Fitting a nanobody to the helical face of a DM2 domain

The surface covered in this design run was a mostly helical face of a DM2 domain-containing protein from Erythrobacteraceae. Oily and aromatic side chains lay exposed there among small polar ones, with lysines and arginines on the helices and nearby loops. The binder was a 121-residue nanobody (VHH) that met this face with its three binding loops, CDR1, CDR2 and CDR3, and a little of its framework.

Target sequence: MAGKNNALQKPVNVSSELQAVIGVATATRAQVTSKVWEYIKANGLQDSKDKRQINPDAKLGAVVGKDQLSMFKMTAAVSKHLS

Starting nanobody: QVQLQESGGGLVQPGGSLRLSCAASGRIGIIIESSWFRQAPGKEREFVATANWLIGITFYADSVQGRFTVSRDNAKNTVYLQMNSLKPEDTAVYYCAIGVYDDDGEAYEYWGQGTQVTVSS

Structure prediction before any mutation:
Amino acid sequence: MAGKNNALQKPVNVSSELQAVIGVATATRAQVTSKVWEYIKANGLQDSKDKRQINPDAKLGAVVGKDQLSMFKMTAAVSKHLS
Amino acid sequence: QVQLQESGGGLVQPGGSLRLSCAASGRIGIIIESSWFRQAPGKEREFVATANWLIGITFYADSVQGRFTVSRDNAKNTVYLQMNSLKPEDTAVYYCAIGVYDDDGEAYEYWGQGTQVTVSS
């Protein structure tokens, strides 16, 4: 058993903008990441030629910005909406 | 404060293999994403590989698909790039980037300093 709480397992509060994307007000960071990817896949937001790149729609764009961004940068943007 | 140490680069013949390592010193929380990029002289930095370890997604550039593999060792806070069937066009400085959540849940991005890979006969 780890010696400290795993940050990925601790519930966090989700901003109203991110709630519009993932549909919940609290979740663990792992759940948030999974739900964001469910949204991306369900709405076809991965770039067709580079699946690492995300083309945000309006809802996701309120969280991560409207310009294309890499999945790596998306995680950092999403984390700013957790508290 | 976190320091990334890249290692495993060097000179190798075409067809050879190398394993690059990217290790974070000290306790940084948990590695949730990792990426590898490379830059040859006079070229723009290009994407090589990425993984999101939370959801098990990996992507590779077409030029390395089937030859390179990313992996993680959580116990060592280390990510790896296994490079097989190396070609002269793989010659570049390779950079590691990691995304972590620390013990307080803050998200951080770290970059290594790069390690030279040279593939020549």
């Amino acid at each position: 058993m780890a010696g400290k709480n795993n940050a990925l397992q601790k519930p966090v509060n989700v901003s109203s903008e991110l709630q519009a994307v993932i549909g919940v007000a609290t979740a663990t960071r792992a759940q948030v990441t999974s739900k964001v990817w469910e949204y991306i896949k369900a709405n076809g937001l991965q770039d067709s030629k580079d699946k690492r790149q995300i083309n945000p729609d309006a809802k996701l764009g309120a969280v991560v910005g409207k310009d294309q961004l890499s999945m790596f940068k998306m995680t950092a943007a999403v984390s700013k909406h957790l508290s | 404060q976190v320091q990334l140490q890249e290692s495993g680069g060097g000179l190798v013949q075409p067809g050879g293999s190398l394993r690059l390592s990217c290790a974070a010193s000290g306790r940084i929380g948990i590695i949730i994403e990792s990426s590898w990029f490379r830059q040859a002289p006079g070229k723009e930095r290009e994407f090589v590989a990425t993984a999101n370890w939370l959801i098990g997604i990996t992507f590779y550039a077409d030029s390395v698909q089937g030859r390179f593999t990313v992996s993680r060792d959580n116990a060592k806070n280390t990510v790896y790039l296994q490079m097989n069937s190396l070609k002269p066009e793989d010659t570049a400085v390779y950079y590691c980037a990691i995304g972590v959540y620390d013990d307080d849940g803050e998200a951080y991005e770290y970059w290594g300093q790069g390690t030279q890979v040279t593939v020549s006969s």

Every structure and binding outcome here came from computation, not from experiment. A script chose the mutations and applied them to the working design, meaning the best one up to that point. Residues are numbered sequentially along each chain, not by an antibody scheme, and mutations always refer to the nanobody.

Trial 1. After Y101→S, the binder showed a predicted loss in affinity relative to the starting design. In CDR3, the tyrosine had rested against the target's L8, R29 and S79, whereas the serine variant could not be placed reliably on the target. Serine keeps a hydroxyl but gives up the whole ring, so it probably lacked the reach and surface to span those residues. The starting sequence remained the working design.

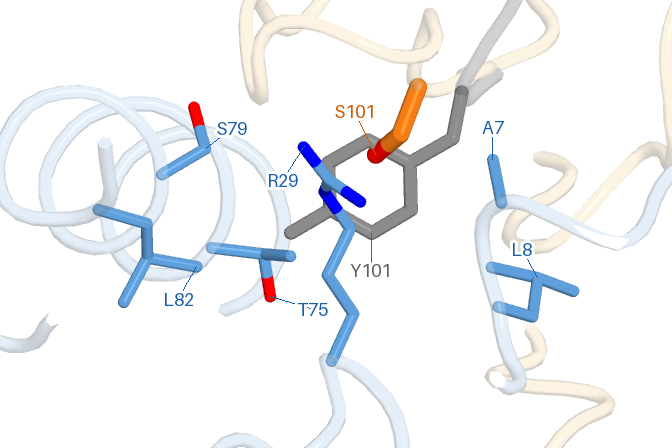
Y101→S, with the old side chain in gray, the new one in orange, and target residues including L8, R29 and S79 in blue. Here and below, any dashes link polar atoms that lie close in one sampled model; the discussion ignores those that don't recur across predictions.

Trial 2. The modeled complex suggested that I32→M + F59→R loosened binding. I32 in CDR1 had contacted the target's L8, and F59 in CDR2 had lain against its K51 and M71. No dependable binding geometry emerged for the variant. An arginine next to the target's K51 and R52 could suffer charge repulsion, but the more flexible methionine may have contributed too. Both mutations were dropped.

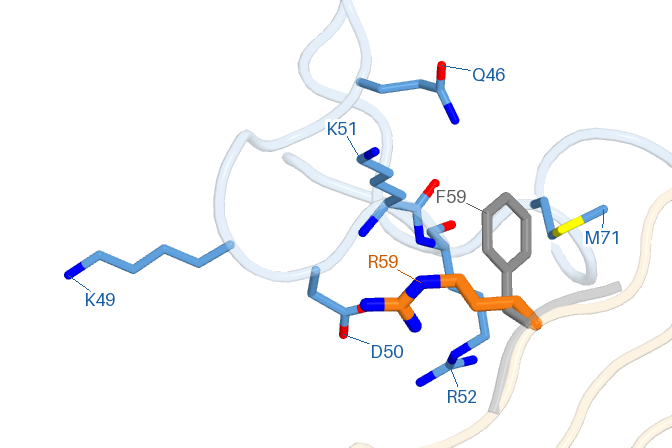
F59→R near target K51, R52 and M71, with the variant laid onto the earlier design's pose.

Trial 3. The variant N52→L + A107→P gave a predicted gain in affinity. In CDR2, N52 had only grazed the target's T33, W37 and M71, while leucine settled against W37 and M71, a natural match for a nonpolar side chain. In CDR3, A107 had just reached the target's S79, while proline lay against F72, A76 and S79. Two contacts disappeared, binder T50 with target R52 and binder I57 with target W37. The new packing plausibly outweighed them, though the credit could not be divided between the mutations. Both entered the working design.

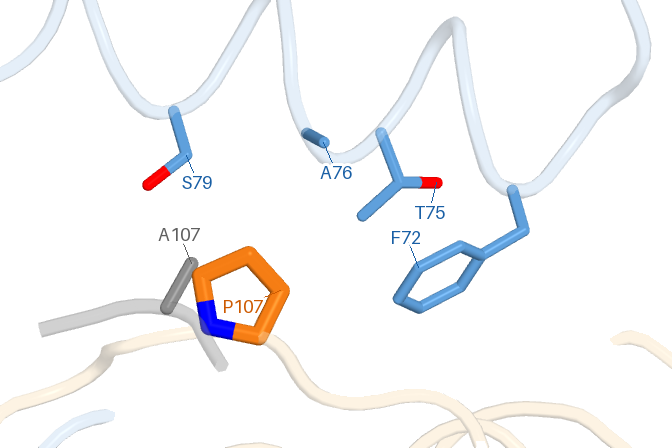
A107→P beside target F72, T75, A76 and S79.

Trial 4. When L52→N + P107→L was introduced into the working design, predicted binding was weakened. The restored asparagine merely brushed the target's T33, M71 and T75. Leucine at 107 contacted T75 and A76 but missed the proline's partners F72 and S79. The binder's T50 and I57 regained their earlier contacts, while its L54 lost target L8. Poorer nonpolar packing at either mutated site could explain the result, and L52 and P107 stayed.

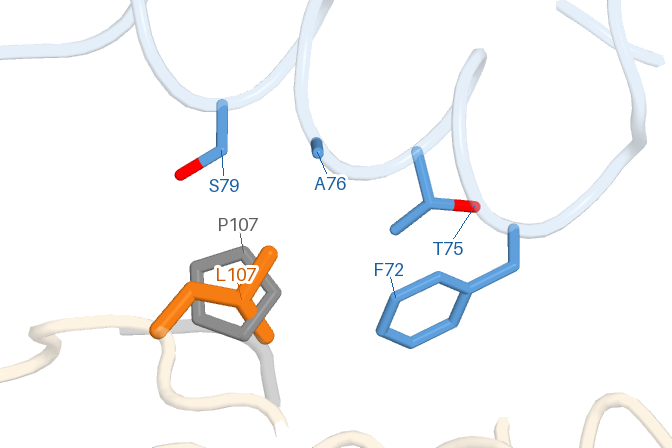
P107→L alongside target F72, T75, A76 and S79.

Trial 5. Summary for L54→S + G105→R: a large predicted setback. L54 in CDR2 had touched the target's L8, and the backbone of G105 in CDR3 had formed a hydrogen bond with its R29. The variant had no trustworthy modeled position. Serine removed nonpolar surface, and arginine put bulk and positive charge beside a target arginine, but this trial alone could not separate those effects. Neither mutation was kept.

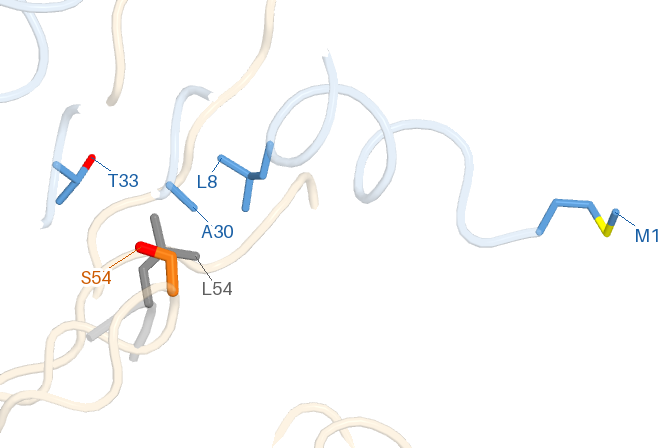
L54→S near target L8, A30 and T33.

Trial 6. With L52→N + Y101→F, the binder appeared in the model to hold the target less tightly. Position 52 went from packing against the target's W37 and M71 to faint contact with M71, and binder I57 returned to W37. At 101, phenylalanine retained the tyrosine's contact with target L8 and exchanged R29 for T75. Both unfavorable pairs containing L52→N hinted that the leucine mattered, although each included a second change. The working design stood.

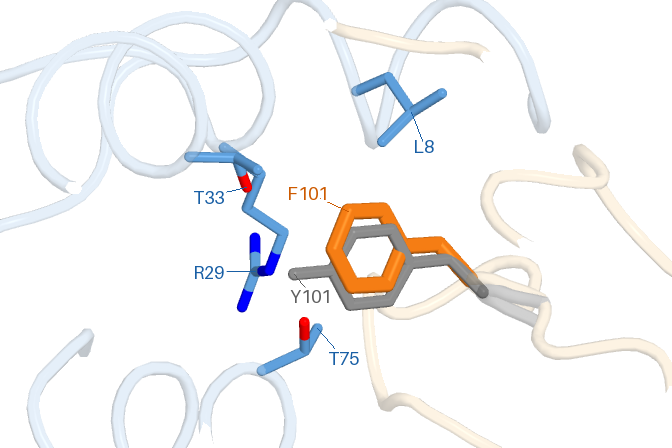
Y101→F among target L8, R29, T33 and T75.

Trial 7. After E33→Y + L52→F, predicted affinity fell below that of the working design. In CDR1, E33 had lain against the target's F72 and hydrogen-bonded to T75, and tyrosine preserved only the F72 contact. Phenylalanine at 52 met the same target residues as leucine, W37 and M71. The missing hydrogen bond or crowding by the larger rings might have been responsible, and the pair was set aside.

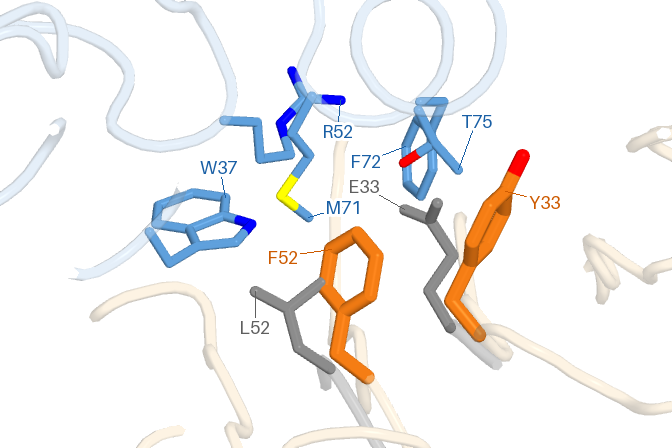
E33→Y + L52→F, with target W37, M71, F72 and T75.

Trial 8. Modeling suggested that Y101→L loosened binding to the target. The tyrosine had been in contact with the target's L8 and R29, and the leucine variant yielded no convincing arrangement of the complex. Leucine is sizable and hydrophobic, but shorter than tyrosine and branched instead of flat. Taken with the serine result, this suggested that the site favored the shape of a ring. Y101 was retained.

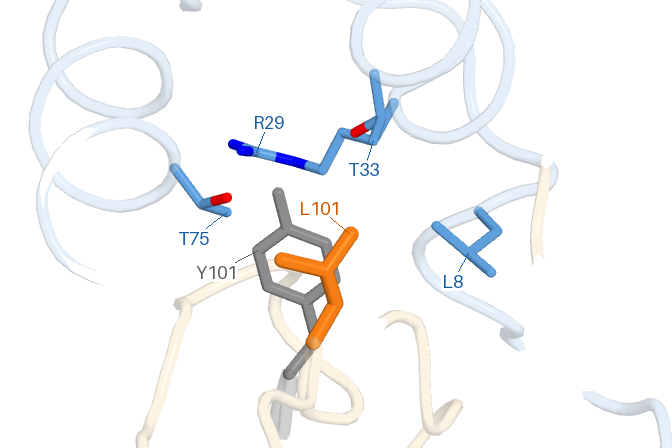
Y101→L near target L8, R29, T33 and T75.

Trial 9. The variant I32→K gave a large predicted loss in affinity. In the working design, this CDR1 isoleucine only skimmed the target's L8 and T75, yet with lysine the complex could not be modeled with confidence. Losing such light contacts hardly explained the drop. More likely, a charge was costly in these largely nonpolar surroundings, or it disturbed the loop. The mutation was discarded.

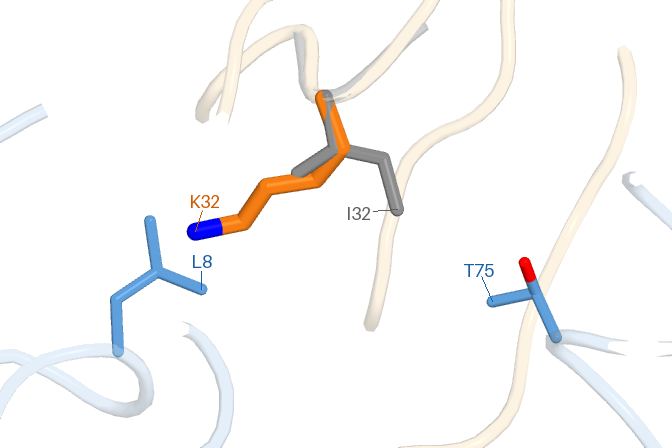
I32→K near target L8 and T75, with the variant superimposed on the earlier design's pose.

Trial 10. When I30→V + L54→S was introduced, predicted binding was left essentially unchanged. At position 30 in CDR1, the shorter valine kept the target's L8 and let go of N6. Serine at 54 gave up L8 and only grazed T33. Since L54→S was tolerated here, G105→R became the likelier cause of the drop in trial 5, though it was never tested alone. The working design kept I30 and L54.

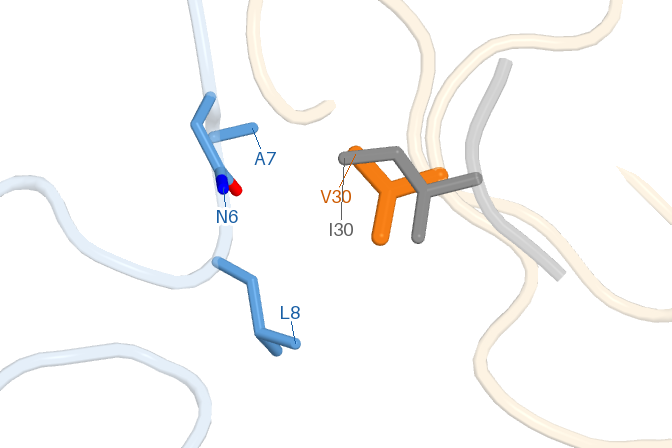
I30→V next to target N6, A7 and L8.

Trial 11. Summary for G105→N: a neutral change in predicted affinity. The glycine's backbone hydrogen bond to the target's R29 gave way to packing between the asparagine and that same arginine. One interaction may have compensated for the other, and this CDR3 position evidently had room for a modest uncharged side chain. With no advantage to the swap, G105 stayed.

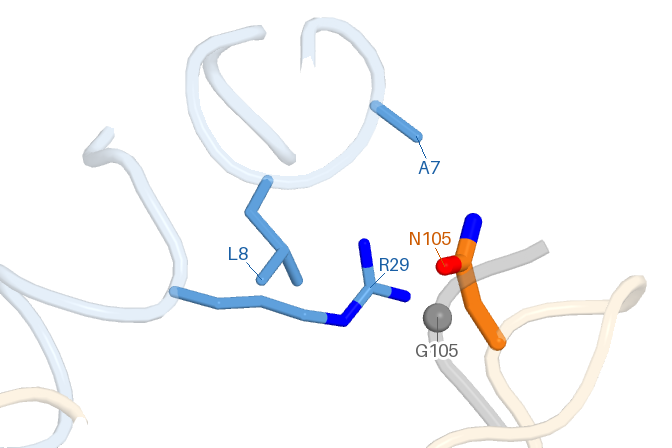
G105→N beside target A7, L8 and R29.

Trial 12. With Y101→T, the binder was predicted to hold the target less tightly. Threonine still touched the target's L8 and added a backbone hydrogen bond to N5, but it lost the tyrosine's contact with R29. The new bond apparently could not make up for a broad aromatic surface, in keeping with the serine and leucine results. The tyrosine remained in place.

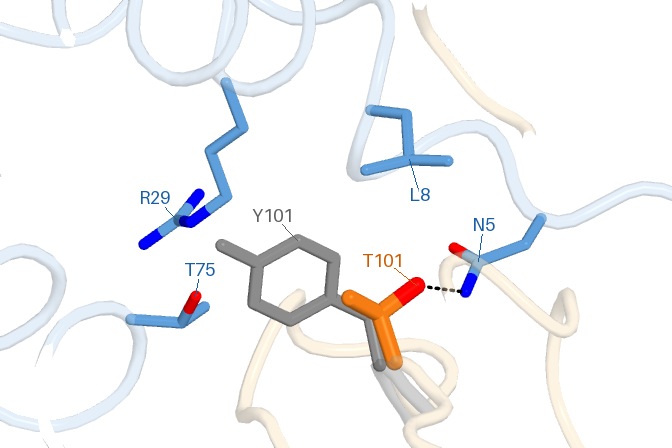
Y101→T with target N5, L8, R29 and T75.

Trial 13. After I55→T, the binder's predicted affinity was about level with that of the working design. The CDR2 isoleucine had covered the target's T33, S34 and W37, whereas threonine kept only W37. Both side chains branch close to the backbone, and that shared shape, along with the surviving tryptophan contact, may have been enough. The change was not adopted.

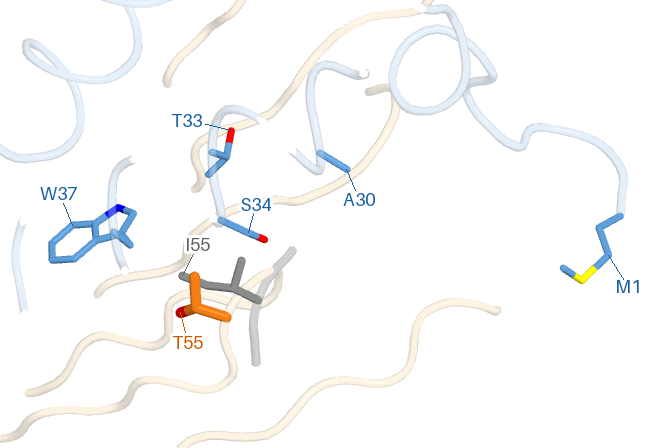
I55→T facing target T33, S34 and W37.

Trial 14. The modeled complex suggested that I57→T tightened binding by a large margin. The local contacts did not explain this, since both the old and new CDR2 side chains only grazed the target's K41. However, the whole binder shifted on the target. Its E33 left target F72 and the hydrogen bond with T75 for M71, its L54 moved from L8 to A30, and its Y101 gained a hydrogen bond to T33. A smaller, more polar residue near the lysine may have allowed a better overall fit. T57 joined the working design.

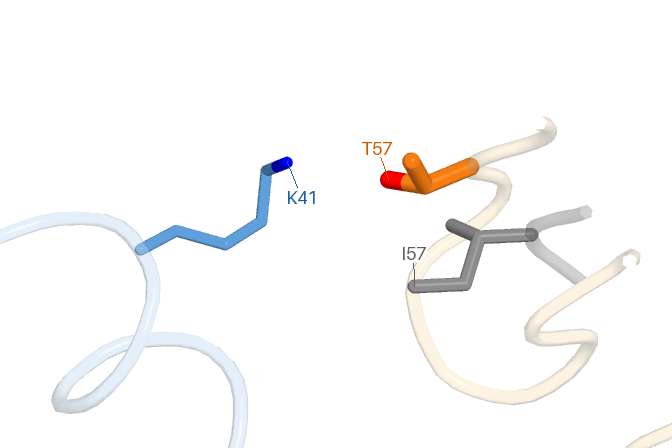
I57→T next to target K41.

Trial 15. The variant I55→P + F59→L gave a large predicted loss in affinity. Both CDR2 positions shed a target contact: proline kept W37 but lost S34, and leucine kept K51 but lost R52. Binder F37, in the framework, also lost target R52, and binder T50 lost target M71, while E33 and P107 both picked up target F72. Proline may have strained the loop, or leucine may have been a poor substitute for a ring that could lie along lysine and arginine side chains. Neither was carried forward.

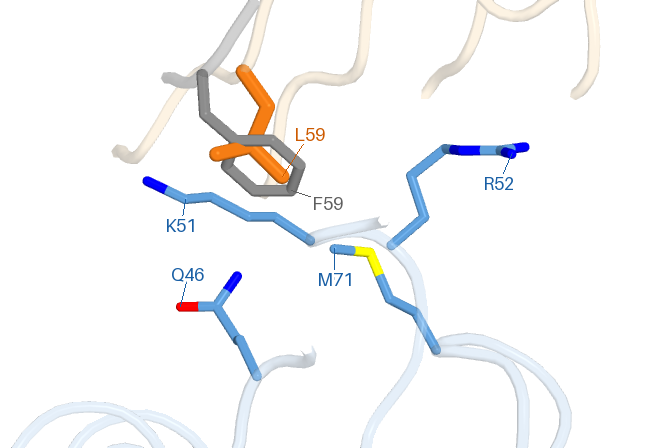
F59→L near target Q46, K51, R52 and M71.

Trial 16. When I32→F + Y101→F was introduced into the working design, predicted binding was improved. I32 had hardly reached the target's T75, but phenylalanine extended from CDR1 to pack against both F72 and T75. At 101, removing the hydroxyl cost the hydrogen bond to target T33 and the contact with R29, leaving the ring against L8, T33 and T75. Binder F59 also gained target M71, and binder P107 gained target F72. Fuller coverage of this hydrophobic patch was a plausible reason for the gain, and both mutations were kept.

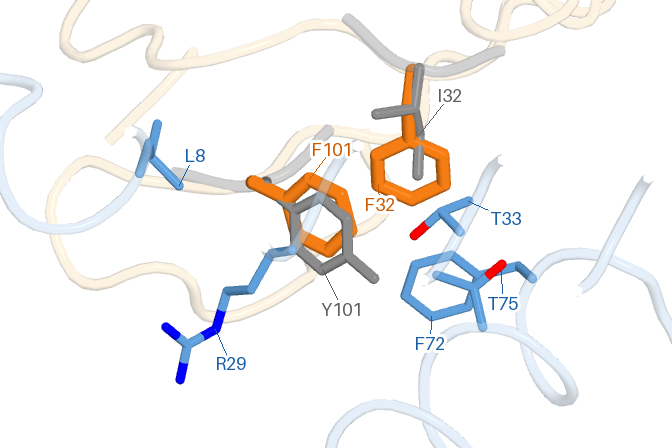
I32→F + Y101→F among target L8, R29, T33, F72 and T75.

Trial 17. Summary for F101→E + G105→S: a large setback in predicted affinity. These CDR3 positions had supplied packing against the target's L8, T33 and T75 and a backbone hydrogen bond to R29. The variant found no reliable placement. Glutamate was the likelier cause, as it put a charge where the ring had been and position 105 had earlier tolerated asparagine, but serine could not be ruled out. The working design was unchanged.

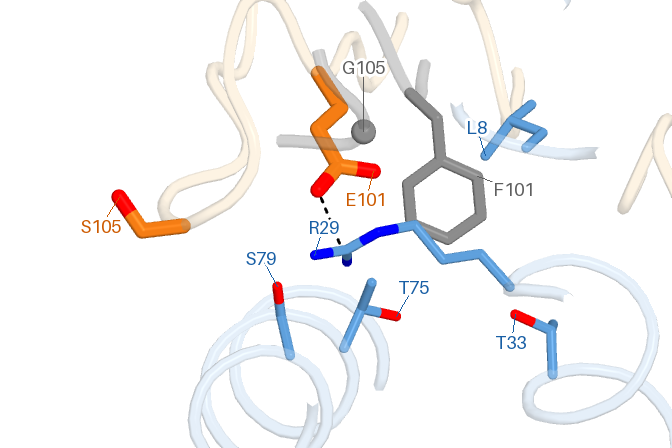
F101→E + G105→S near target L8, R29, T33, T75 and S79.

Trial 18. With F32→I, the binder appeared in the model to bind less tightly. Isoleucine lost the target's F72 and made only glancing contact with T75, and binder F59 lost target M71. Because F101 was still present, this reversal isolated the benefit of F32, probably its ability to reach the target's own phenylalanine. It did not establish whether Y101→F had helped. F32 stayed.

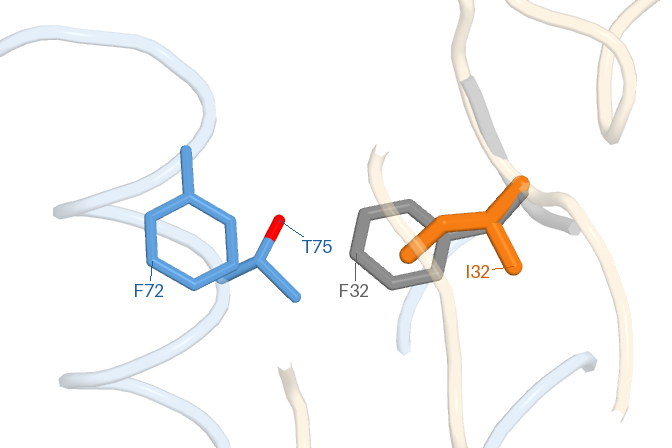
F32→I beside target F72 and T75.

The best design overall was the one from trial 16, carrying I32→F + N52→L + I57→T + Y101→F + A107→P. Its interface was modeled with confidence, and its predicted binding was far better than that of the starting nanobody.

Final nanobody: QVQLQESGGGLVQPGGSLRLSCAASGRIGIIFESSWFRQAPGKEREFVATALWLIGTTFYADSVQGRFTVSRDNAKNTVYLQMNSLKPEDTAVYYCAIGVFDDDGEPYEYWGQGTQVTVSS

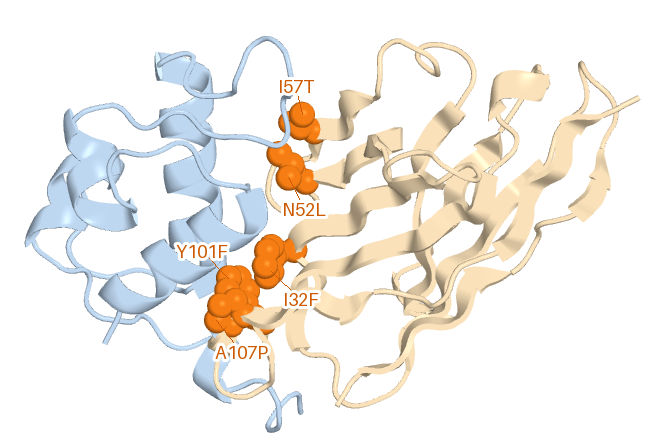
The whole final complex, with the target in pale blue, the binder in pale orange, and side chains that differ from the start as orange spheres.

For this target, the predictions favored aromatic and nonpolar coverage of the helical face. The clearest preferences were for phenylalanine at binder position 32, against target F72 and T75, and for an aromatic ring at 101, against L8, T33 and T75. Leucine at 52 covered target W37 and M71, and proline at 107 covered F72, A76 and S79, although their support came only from paired mutations. Threonine was strongly favored over isoleucine at 57 and, in the final model, formed a hydrogen bond with target K41. The binder's F59 and its framework residues F37 and F47 surrounded target R52, with F59 also reaching K51 and M71.

There was more latitude at binder positions 30, 54, 55 and 105, where valine, serine, threonine and asparagine, respectively, were tolerated before the pose shifted. The predictions argued most directly against lysine at 32 and nonaromatic side chains at 101. With the caution due to paired changes, they also discouraged asparagine at 52, proline at 55, replacing the ring at 59, and placing arginine at 59 or 105 beside the target's own positive charges.